Scientist: The target is a HEPN domain-containing protein from Bacteroidota, possibly just one domain of it: MKSRSDAFLKEATKKLQIAKEEMFKPAEDIVSYSVCKNSQFAIENFLKGFLTKNNVKLQPNETIATLYSKCITIDNNFKAIEMSAISCKNHTIDSRYCSEINTVSACYDTADNIDTYLRKNSIL

The starting binder is a nanobody of 115 residues: QLQLVESGGGLVQAGGSMRLSCAASRNVVNIIMGWHRQAPGKQRELVAKIYKGVTLYADSVKGRFTISRDNTKNTVYLQMNSLKVEDTAVYYCAARDLDLNIEYWGQGTQVTVSS

Computed backbone of the complex, before any changes:
């Protein structure tokens, strides 16, 4: 039986791969919103996987921002992974996804940076 | 606006090698860069794409062509080895800005592979 942390990390990897594949489609077929959306799903699941691996209880209404803050508390090196560029300008409390076009590359890059960090530290 | 200028094309014998360059007018670190080609009487087709460290190749060129980039020179390269007559085409540099959803194209450079 896979751990809860392993389930989050596997889902994150899947979402990152989907975003990567979308990004490399022919230009007329690329849906930029999908790249950012799947990247943010990946980010959320990477952070949840890290937290649950470190026995941190997840709250019902976690956001990427709350998850990130908790990761930094456990591992200060998480500060090197900048999250500010993917902030959603929409102020809805439950909006964890940004469809704003000016954050698409930042969405992907952030997800990829987390993946790289977790692999470098043998968490993936 | 982003301008792309290809260079390095010309005539080469089958089995030979050639390197294409694409100079961009500004920083392309966050831009998907790529090469396409169009042979006479055929549709333009993808050859290779690169975004930072990630690459994609058309099946017809895998193992023979290598895309790379030098961000300090805002330049993308296509190294073409083991060239075949069917590689004869006009090669175009392309750039895709995902954030602005804009695509830029160069003017193209002719590559002719003789048997």
């Amino acid at each position: 039986m896979k751990s809860r942390s392993d389930a989050f990390l596997k889902e994150a990897t899947k979402k990152l791969q989907i975003a990567k594949e979308e990004m490399f489609k022919p230009a007329e077929d690329i849906v930029s919103y999908s790249v950012c959306k799947n990247s943010q799903f990946a980010i959320e699941n990477f952070l949840k996987g890290f937290l649950t691996k470190n026995n941190v209880k997840l709250q019902p209404n976690e956001t990427i921002a709350t998850l990130y803050s908790k990761c930094i508390t456990i591992d200060n090196n998480f500060k090197a992974i900048e999250m500010s560029a993917i902030s959603c300008k929409n102020h809805t409390i439950d909006s964890r996804y940004c469809s704003e076009i000016n954050t698409v590359s930042a969405c992907y890059d952030t997800a990829d940076n987390i993946d790289t960090y977790l692999r470098k530290n043998s968490i993936l | 606006q982003l301008q792309l200028v290809e260079s390095g094309g010309g005539l080469v014998q089958a089995g030979g090698s050639m390197r294409l360059s694409c100079a961009a007018s500004r920083n392309v670190v966050n831009i998907i860069m790529g090469w396409h080609r169009q042979a006479p009487g055929k549709q333009r087709e993808l050859v290779a794409k690169i975004y930072k460290g990630v690459t994609l190749y058309a099946d017809s060129v895998k193992g023979r062509f290598t895309i790379s980039r030098d961000n300090t020179k805002n330049t993308v390269y296509l190294q073409m080895n083991s060239l075949k007559v069917e590689d004869t085409a006009v090669y175009y540099c392309a750039a895709r800005d995902l954030d602005l959803n804009i695509e830029y194209w160069g003017q193209g450079t002719q590559v002719t592979v003789s048997s």

Numbering runs sequentially along each chain, without an antibody scheme. Where does the binder sit?

Colleague: On a mostly helical site, formed by target residues between Lys20 and Val35 and between Ile101 and Asn113. Every structure and outcome here is a computed prediction, plausible but not verified by measurement.

In the binder's CDR1 loop, Ile32 rests on target Met23. In CDR2, Lys49, Tyr51, Val54 and Leu56 gather around target Phe24, while Tyr51 and Lys52 engage target Asp109. In CDR3, Arg96 and Leu98 meet target Ile30, and Asp99 hydrogen-bonds to target Val104 and Ser105.

Scientist: Take threonine 55 to arginine with glutamate 103 to phenylalanine in the binder. What happens?

Colleague: Thr55 only grazes target Phe24, as Glu103 does target Ala27. Predicted binding is much weaker, and the variant has no reliable placement. Such light original contacts don't explain the loss.

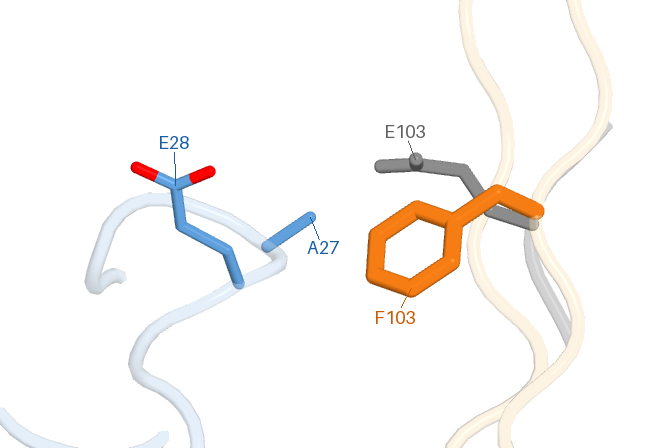
Binder glutamate 103 to phenylalanine near target Ala27 and Glu28, with the old side chain gray, the new one orange and target residues blue. In every panel, a dashed line is a polar contact in that particular model; the discussion ignores those that don't recur across predictions.

Scientist: What about isoleucine 50 to leucine and threonine 55 to valine?

Colleague: Both CDR2 residues lie at the fringe of target Phe24. Predicted binding is essentially unchanged, so the starting design remains the baseline. The replacements are similar in size and just as peripheral, which probably explains the tolerance.

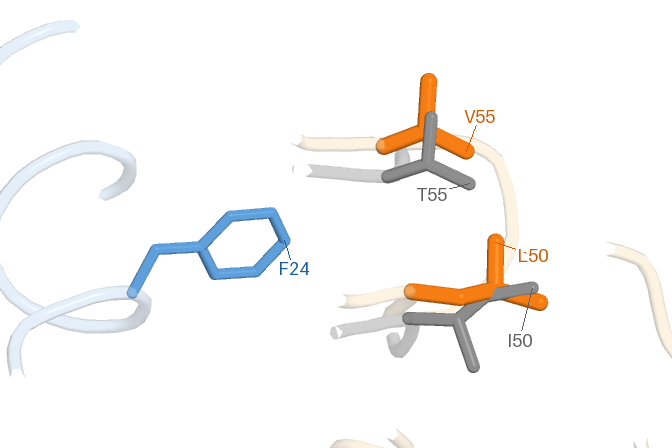
Binder isoleucine 50 to leucine and threonine 55 to valine, beside target Phe24.

Scientist: And lysine 52 to tyrosine with aspartate 99 to threonine?

Colleague: Lys52 forms a salt bridge with target Asp109. Asp99 hydrogen-bonds to the backbone of target Val104 and Ser105, and to the Ser105 side chain. The predicted loss is large, leaving no dependable pose. Tyrosine lacks the charge for a salt bridge, and threonine may not reach that backbone; either could be responsible.

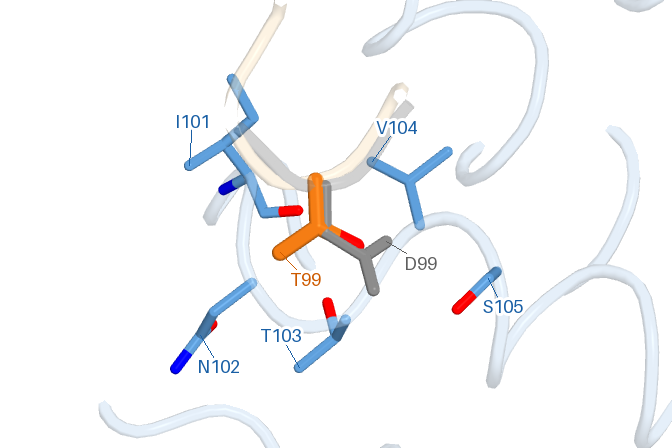
Binder aspartate 99 to threonine, overlaid on the baseline pose beside target Ile101 through Ser105.

Scientist: How do tyrosine 51 to phenylalanine and leucine 56 to phenylalanine fare?

Colleague: Tyr51 lies against target Met23, Phe24, Tyr108 and Asp109, hydrogen-bonding to the last, while Leu56 touches target Phe24. Predicted binding is sharply reduced, and the arrangement becomes uncertain. Removing the tyrosine hydroxyl removes its hydrogen bond, a plausible cause, though a ring at 56 could also interfere.

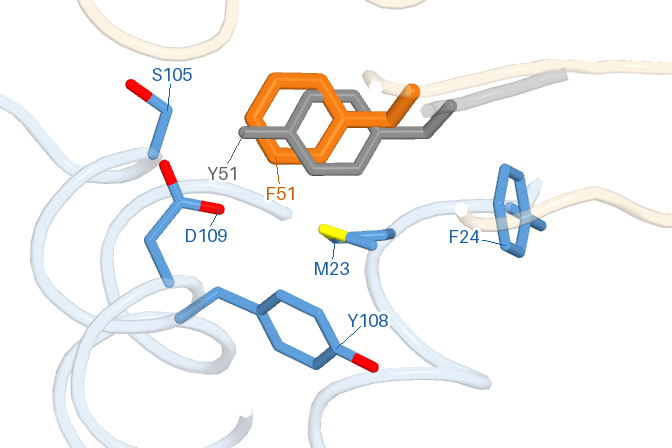
Binder tyrosine 51 to phenylalanine, among target Met23, Phe24, Ser105, Tyr108 and Asp109.

Scientist: Suppose we change isoleucine 50 to valine and aspartate 99 to serine.

Colleague: Ile50 hardly reaches target Phe24, whereas Asp99 bonds to target Val104 and Ser105. This brings a large predicted loss, with no trustworthy placement. Serine can hydrogen-bond, but may be too short to serve the same partners.

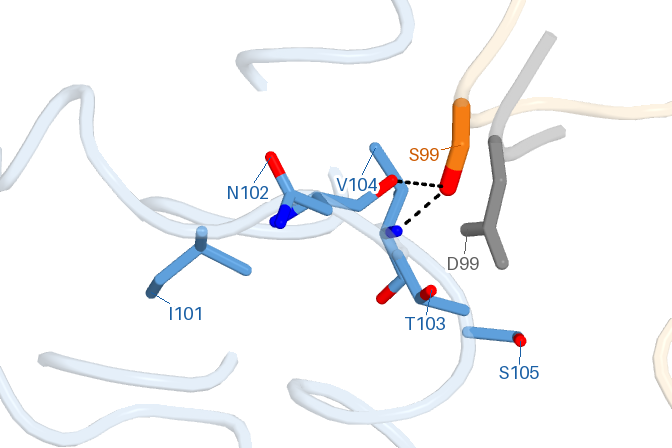
Binder aspartate 99 to serine, beside target Ile101 through Ser105.

Scientist: What of threonine 55 to valine with aspartate 99 to methionine?

Colleague: Thr55 skims target Phe24, and Asp99 holds those same hydrogen bonds. Predicted binding is far weaker, and the pose is unresolved. Valine 55 is tolerated in an earlier variant, so suspicion falls on methionine, a poor hydrogen-bond acceptor.

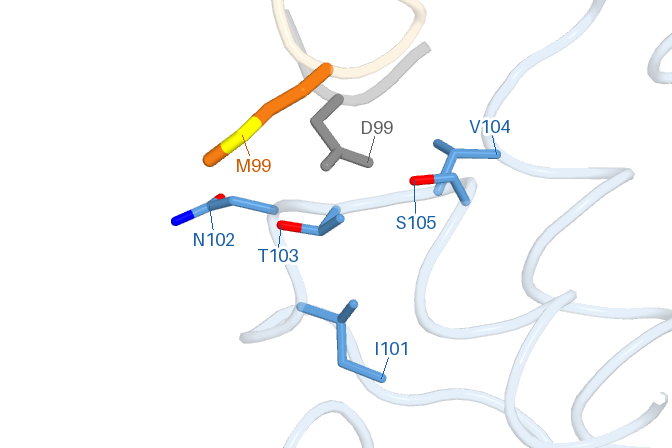
Binder aspartate 99 to methionine, beside target Ile101 through Ser105.

Scientist: And tyrosine 51 to asparagine with leucine 98 to phenylalanine?

Colleague: Both residues bridge the site: Tyr51 from target Met23 and Phe24 to Tyr108 and Asp109, and Leu98 from target Met23 and Ile30 to Val104. There is a heavy predicted loss, and no clear complex emerges. Asparagine probably cannot replace the ring's packing, and phenylalanine may crowd the leucine's space.

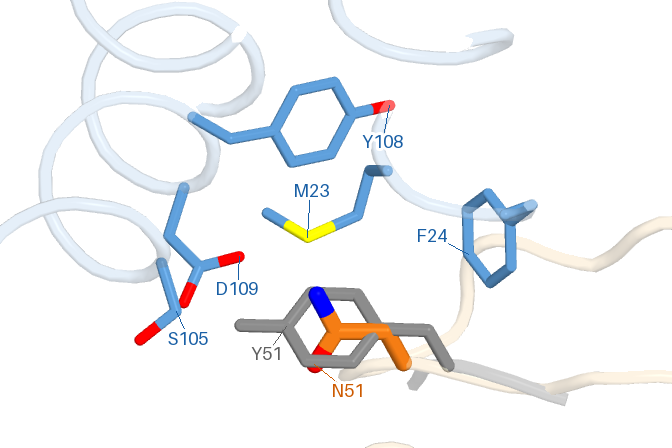
Binder tyrosine 51 to asparagine, among target Met23, Phe24, Ser105, Tyr108 and Asp109.

Scientist: What happens with asparagine 30 to serine and tyrosine 51 to leucine?

Colleague: Asn30, in CDR1, brushes target Ser105 and Asp109, near where Tyr51 sits. Predicted binding is greatly reduced, without a reliable pose. Leucine is hydrophobic but has neither ring nor hydroxyl. Position 51 may need both, although each of its replacements comes with a second mutation.

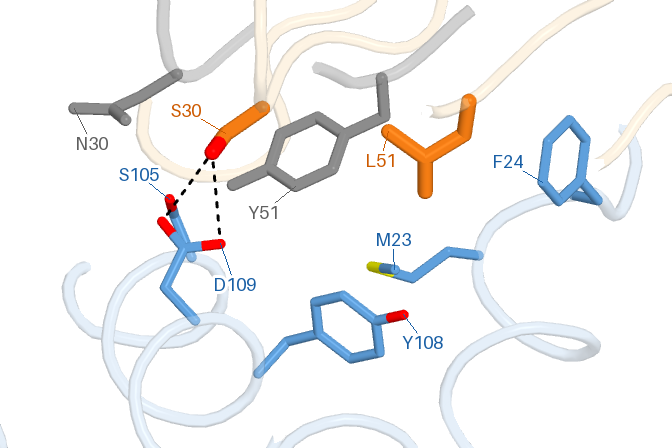
Binder tyrosine 51 to leucine and asparagine 30 to serine, with target Met23, Phe24, Ser105, Tyr108 and Asp109.

Scientist: How about valine 28 to threonine and valine 54 to alanine?

Colleague: Val28, in CDR1, has no lasting target contact, and Val54 leans on target Lys20 and Phe24. Predicted binding is improved, and both mutations enter the baseline. Thr28 stays off the interface and Ala54 keeps the same partners. Binder Arg96 gains a hydrogen bond to the backbone of target Met23, and Leu98 now touches target Ser105. A smaller residue at 54 may let the binder settle better, but the two mutations aren't separated.

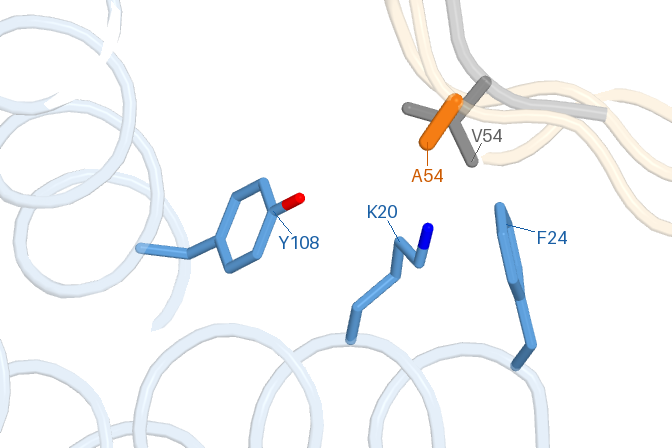
Binder valine 54 to alanine, with target Lys20, Phe24 and Tyr108.

Scientist: From there, what do lysine 49 to arginine and lysine 52 to serine do?

Colleague: In this baseline, Lys49 lies against target Phe24 and bonds to its backbone, while Lys52 pairs with target Asp109. Predicted binding is weaker. Arg49 preserves the lysine's contacts, but Ser52 has no steady partner, and binder Arg96 loses its bond to target Met23. The missing salt bridge is the likeliest cause.

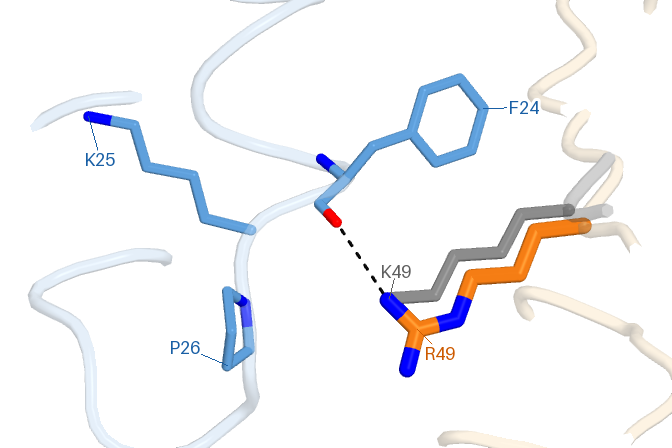
Binder lysine 49 to arginine, beside target Phe24, Lys25 and Pro26.

Scientist: And threonine 55 to isoleucine with aspartate 99 to leucine?

Colleague: Thr55 grazes target Phe24; Asp99 here touches target Asn102 and hydrogen-bonds to Ser105. The result is a large predicted loss. Ile55 only skims target Lys20 and Phe24, and Leu99 scarcely meets target Asn102. Binder Leu98 also lets go of target Val104, and Arg96 of target Met23. Leucine's side chain cannot hydrogen-bond, so position 99 may no longer steady CDR3.

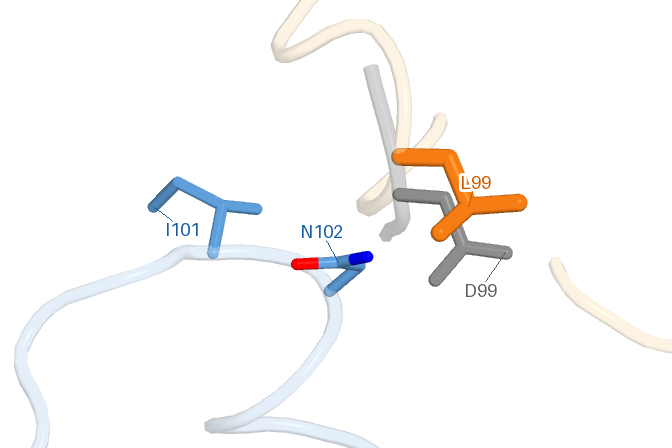
Binder aspartate 99 to leucine near target Ile101 and Asn102, with the old binder overlaid on the new pose.

Scientist: What about asparagine 30 to aspartate and lysine 49 to aspartate?

Colleague: Asn30 now rests on target Ser105, and Lys49 on target Phe24, bonding to its backbone. Predicted binding is much weaker, with the placement in doubt. Aspartate at 49 is short and cannot donate a hydrogen bond to a backbone carbonyl. At 30, it might be repelled by target Asp109.

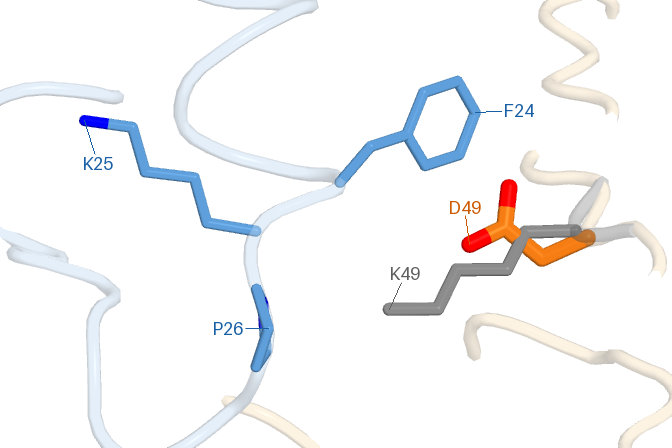
Binder lysine 49 to aspartate, overlaid on the baseline pose beside target Phe24, Lys25 and Pro26.

Scientist: Consider lysine 52 to arginine with leucine 56 to lysine.

Colleague: Lys52 has its salt bridge to target Asp109, and Leu56 sits against target Phe24. This is a predicted gain, and the variant becomes the baseline. Arg52 forms salt bridges with target Asp109 and Asp112, hydrogen-bonds to Asn113 and lies against Tyr108. Lys56 still touches target Phe24. Binder Lys49 adds a bond to the backbone of target Lys25, and Arg96 switches from target Met23 to Ala27. Arginine's broad, charged tip probably suits this acidic stretch of helix, though Lys56 may contribute.

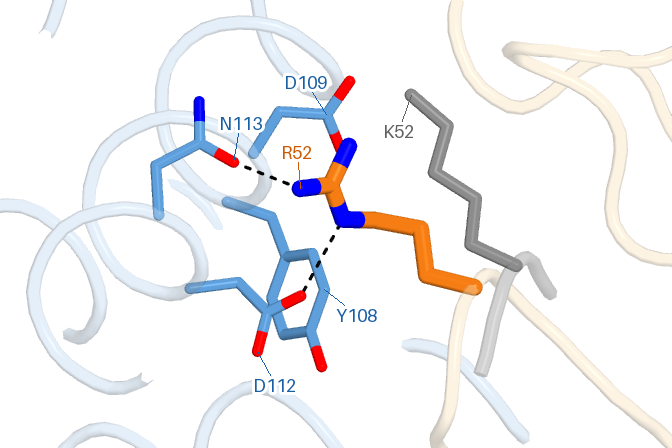
Binder lysine 52 to arginine, with target Tyr108, Asp109, Asp112 and Asn113.

Scientist: How do alanine 54 to phenylalanine and arginine 96 to isoleucine fare?

Colleague: Ala54 touches target Lys20 and Phe24. Arg96 covers target Ala27 and Ile30, bonding to the Ala27 backbone. Predicted binding is sharply reduced, and no convincing pose remains. The ring may be too bulky at 54, or branched isoleucine may fit poorly at 96.

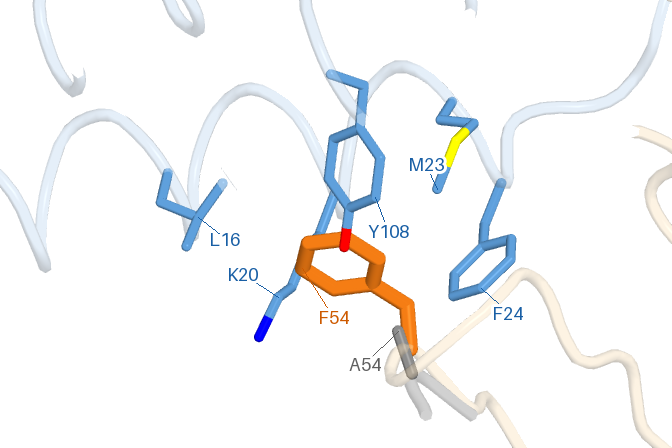
Binder alanine 54 to phenylalanine, overlaid on the baseline pose with target Leu16, Lys20, Met23, Phe24 and Tyr108.

Scientist: And arginine 52 to lysine with lysine 56 to tyrosine?

Colleague: Arg52 spans target Tyr108, Asp109, Asp112 and Asn113, while Lys56 meets target Phe24. The predicted loss is large. Tyr56 keeps that contact, but Lys52 reaches only target Asp109, which points to the narrower reach at 52 as a cause.

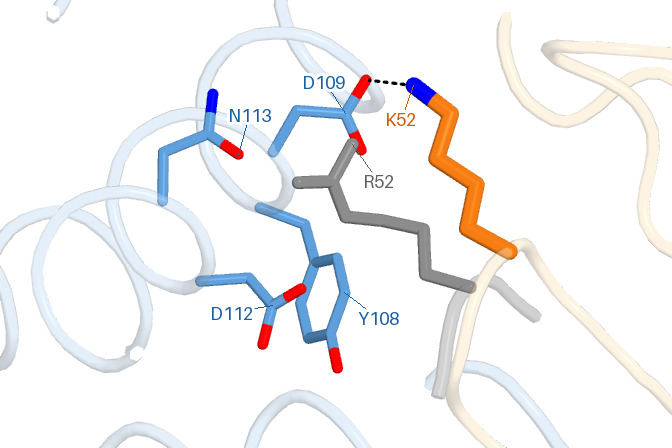
Binder arginine 52 to lysine, with target Tyr108, Asp109, Asp112 and Asn113.

Scientist: What if arginine 52 to lysine comes with aspartate 99 to glycine?

Colleague: Arg52 holds the acidic patch, and Asp99 touches target Asn102 and bonds to Val104 and Ser105. Predicted binding is far weaker. Lys52 retains only target Asp109, and Gly99 merely brushes target Ile101 and Asn102. Binder Arg96 loses its bond to target Ala27, and Leu98 its contact with target Val104. Both polar anchors appear to suffer.

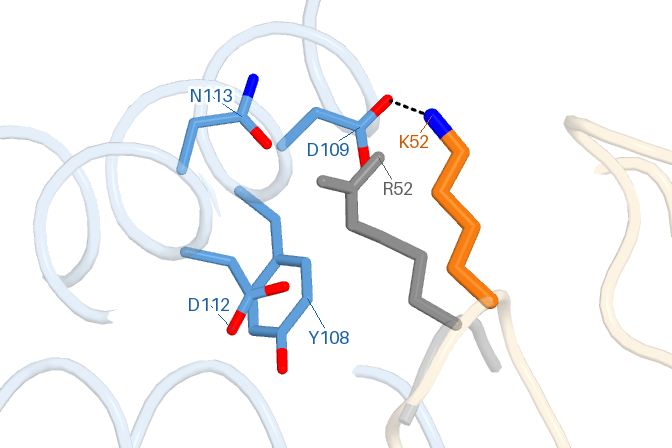
Binder arginine 52 to lysine, beside target Tyr108, Asp109, Asp112 and Asn113.

Scientist: And arginine 52 to lysine with alanine 54 to valine?

Colleague: Arg52 has the same partners, and Ala54 sits on target Lys20 and Phe24. Again there is a large predicted loss. Val54 keeps both contacts, while Lys52 gives up target Tyr108, Asp112 and Asn113. Lys56 is still present, so it apparently cannot compensate for these two reversions.

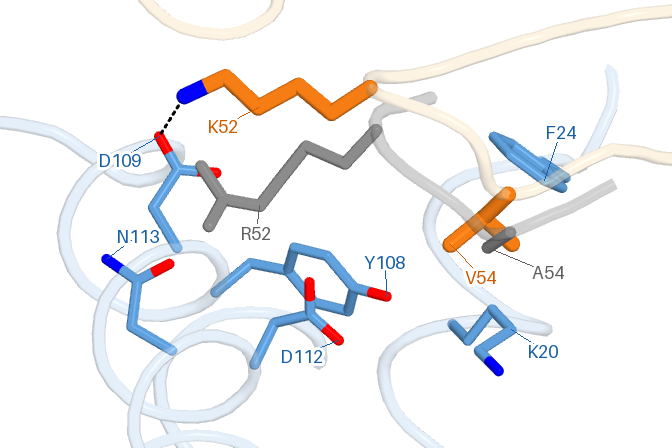
Binder arginine 52 to lysine and alanine 54 to valine, with target Lys20, Phe24, Tyr108, Asp109, Asp112 and Asn113.

Scientist: What about arginine 96 to histidine and aspartate 99 to asparagine?

Colleague: Arg96 contacts target Ala27 and Ile30, with a backbone bond to the former, and Asp99 bonds to target Val104 and Ser105. Predicted binding is stronger, and both mutations join the baseline. His96 keeps the packing without the hydrogen bond, Asn99 preserves aspartate's hydrogen bonds, and binder Leu98 gains contact with target Ile30. Asparagine has nearly aspartate's shape, so geometry and hydrogen bonding seem to matter more than charge at 99. Either mutation could supply the gain.

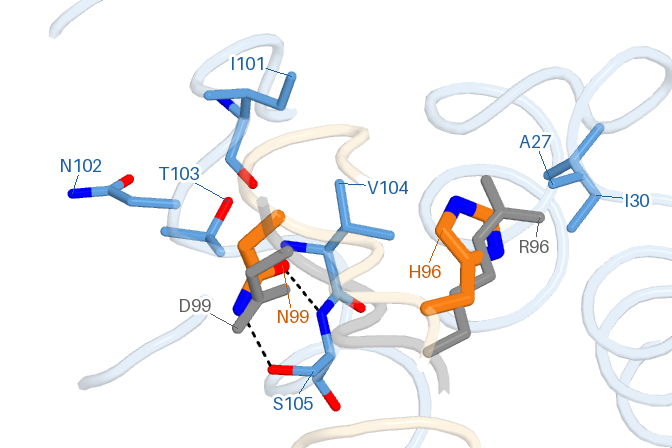
Binder aspartate 99 to asparagine and arginine 96 to histidine, with target Ala27, Ile30 and Ile101 through Ser105.

Scientist: What happens with alanine 54 to valine and asparagine 99 to aspartate?

Colleague: Ala54 meets target Lys20 and Phe24; Asn99 touches target Asn102 and bonds to Val104 and Ser105. Predicted binding is greatly reduced. Val54 keeps its partners, and Asp99 keeps the hydrogen bonds while shifting its packing to target Thr103. Elsewhere, target Phe24 loses its contact with binder Ile32 and its backbone bond to binder Lys49, and Arg52 leaves target Tyr108. Valine's bulk may displace its neighbours, consistent with the other variants at 54, but aspartate may share the blame.

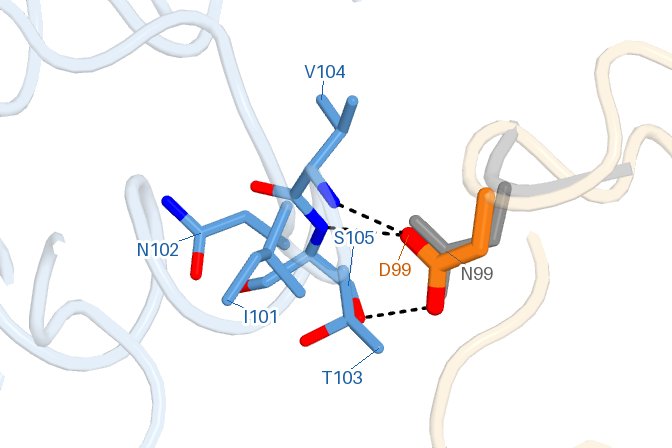
Binder asparagine 99 to aspartate, beside target Ile101 through Ser105.

Scientist: Which design comes out best overall?

Colleague: The one carrying valine 28 to threonine, lysine 52 to arginine, valine 54 to alanine, leucine 56 to lysine, arginine 96 to histidine and aspartate 99 to asparagine. Its predicted binding is much stronger than the starting design's, and its interface is modelled with confidence.

Its sequence is: QLQLVESGGGLVQAGGSMRLSCAASRNTVNIIMGWHRQAPGKQRELVAKIYRGATKYADSVKGRFTISRDNTKNTVYLQMNSLKVEDTAVYYCAAHDLNLNIEYWGQGTQVTVSS

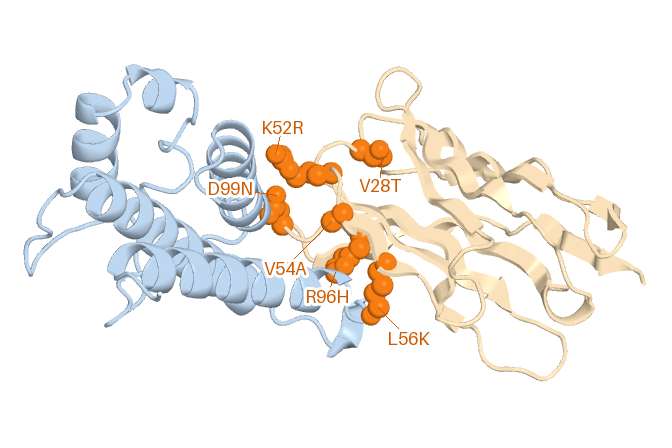
The whole final complex, with the target pale blue, the binder pale orange and side chains that differ from the start as orange spheres.

Scientist: So what does this target want from a binder?

Colleague: The predictions favor a packed centre flanked by polar anchors, though mutations come in pairs, so single-position preferences are inferences. Binder Ile32, Tyr51 and Leu98 cover target Met23, with Leu98 extending to target Ile30, Val35 and Val104. Around target Phe24, the favored binder residues are tyrosine at 51, whose hydroxyl reaches target Asp109, a long hydrogen-bond donor at 49, small alanine at 54, and a side chain such as lysine for packing at 56.

On one flank, arginine at 52 engages target Asp109, Asp112 and Asn113. On the other, asparagine at 99 bonds to target Val104 and Ser105, accompanied by histidine at 96 against target Ala27 and Ile30.

The predictions argue against replacing Tyr51, adding bulk at 54 or 98, putting an acid at 49, or shortening or neutralizing Arg52. At 99, they disfavor side chains that lack the shape and hydrogen-bonding oxygen shared by asparagine and aspartate.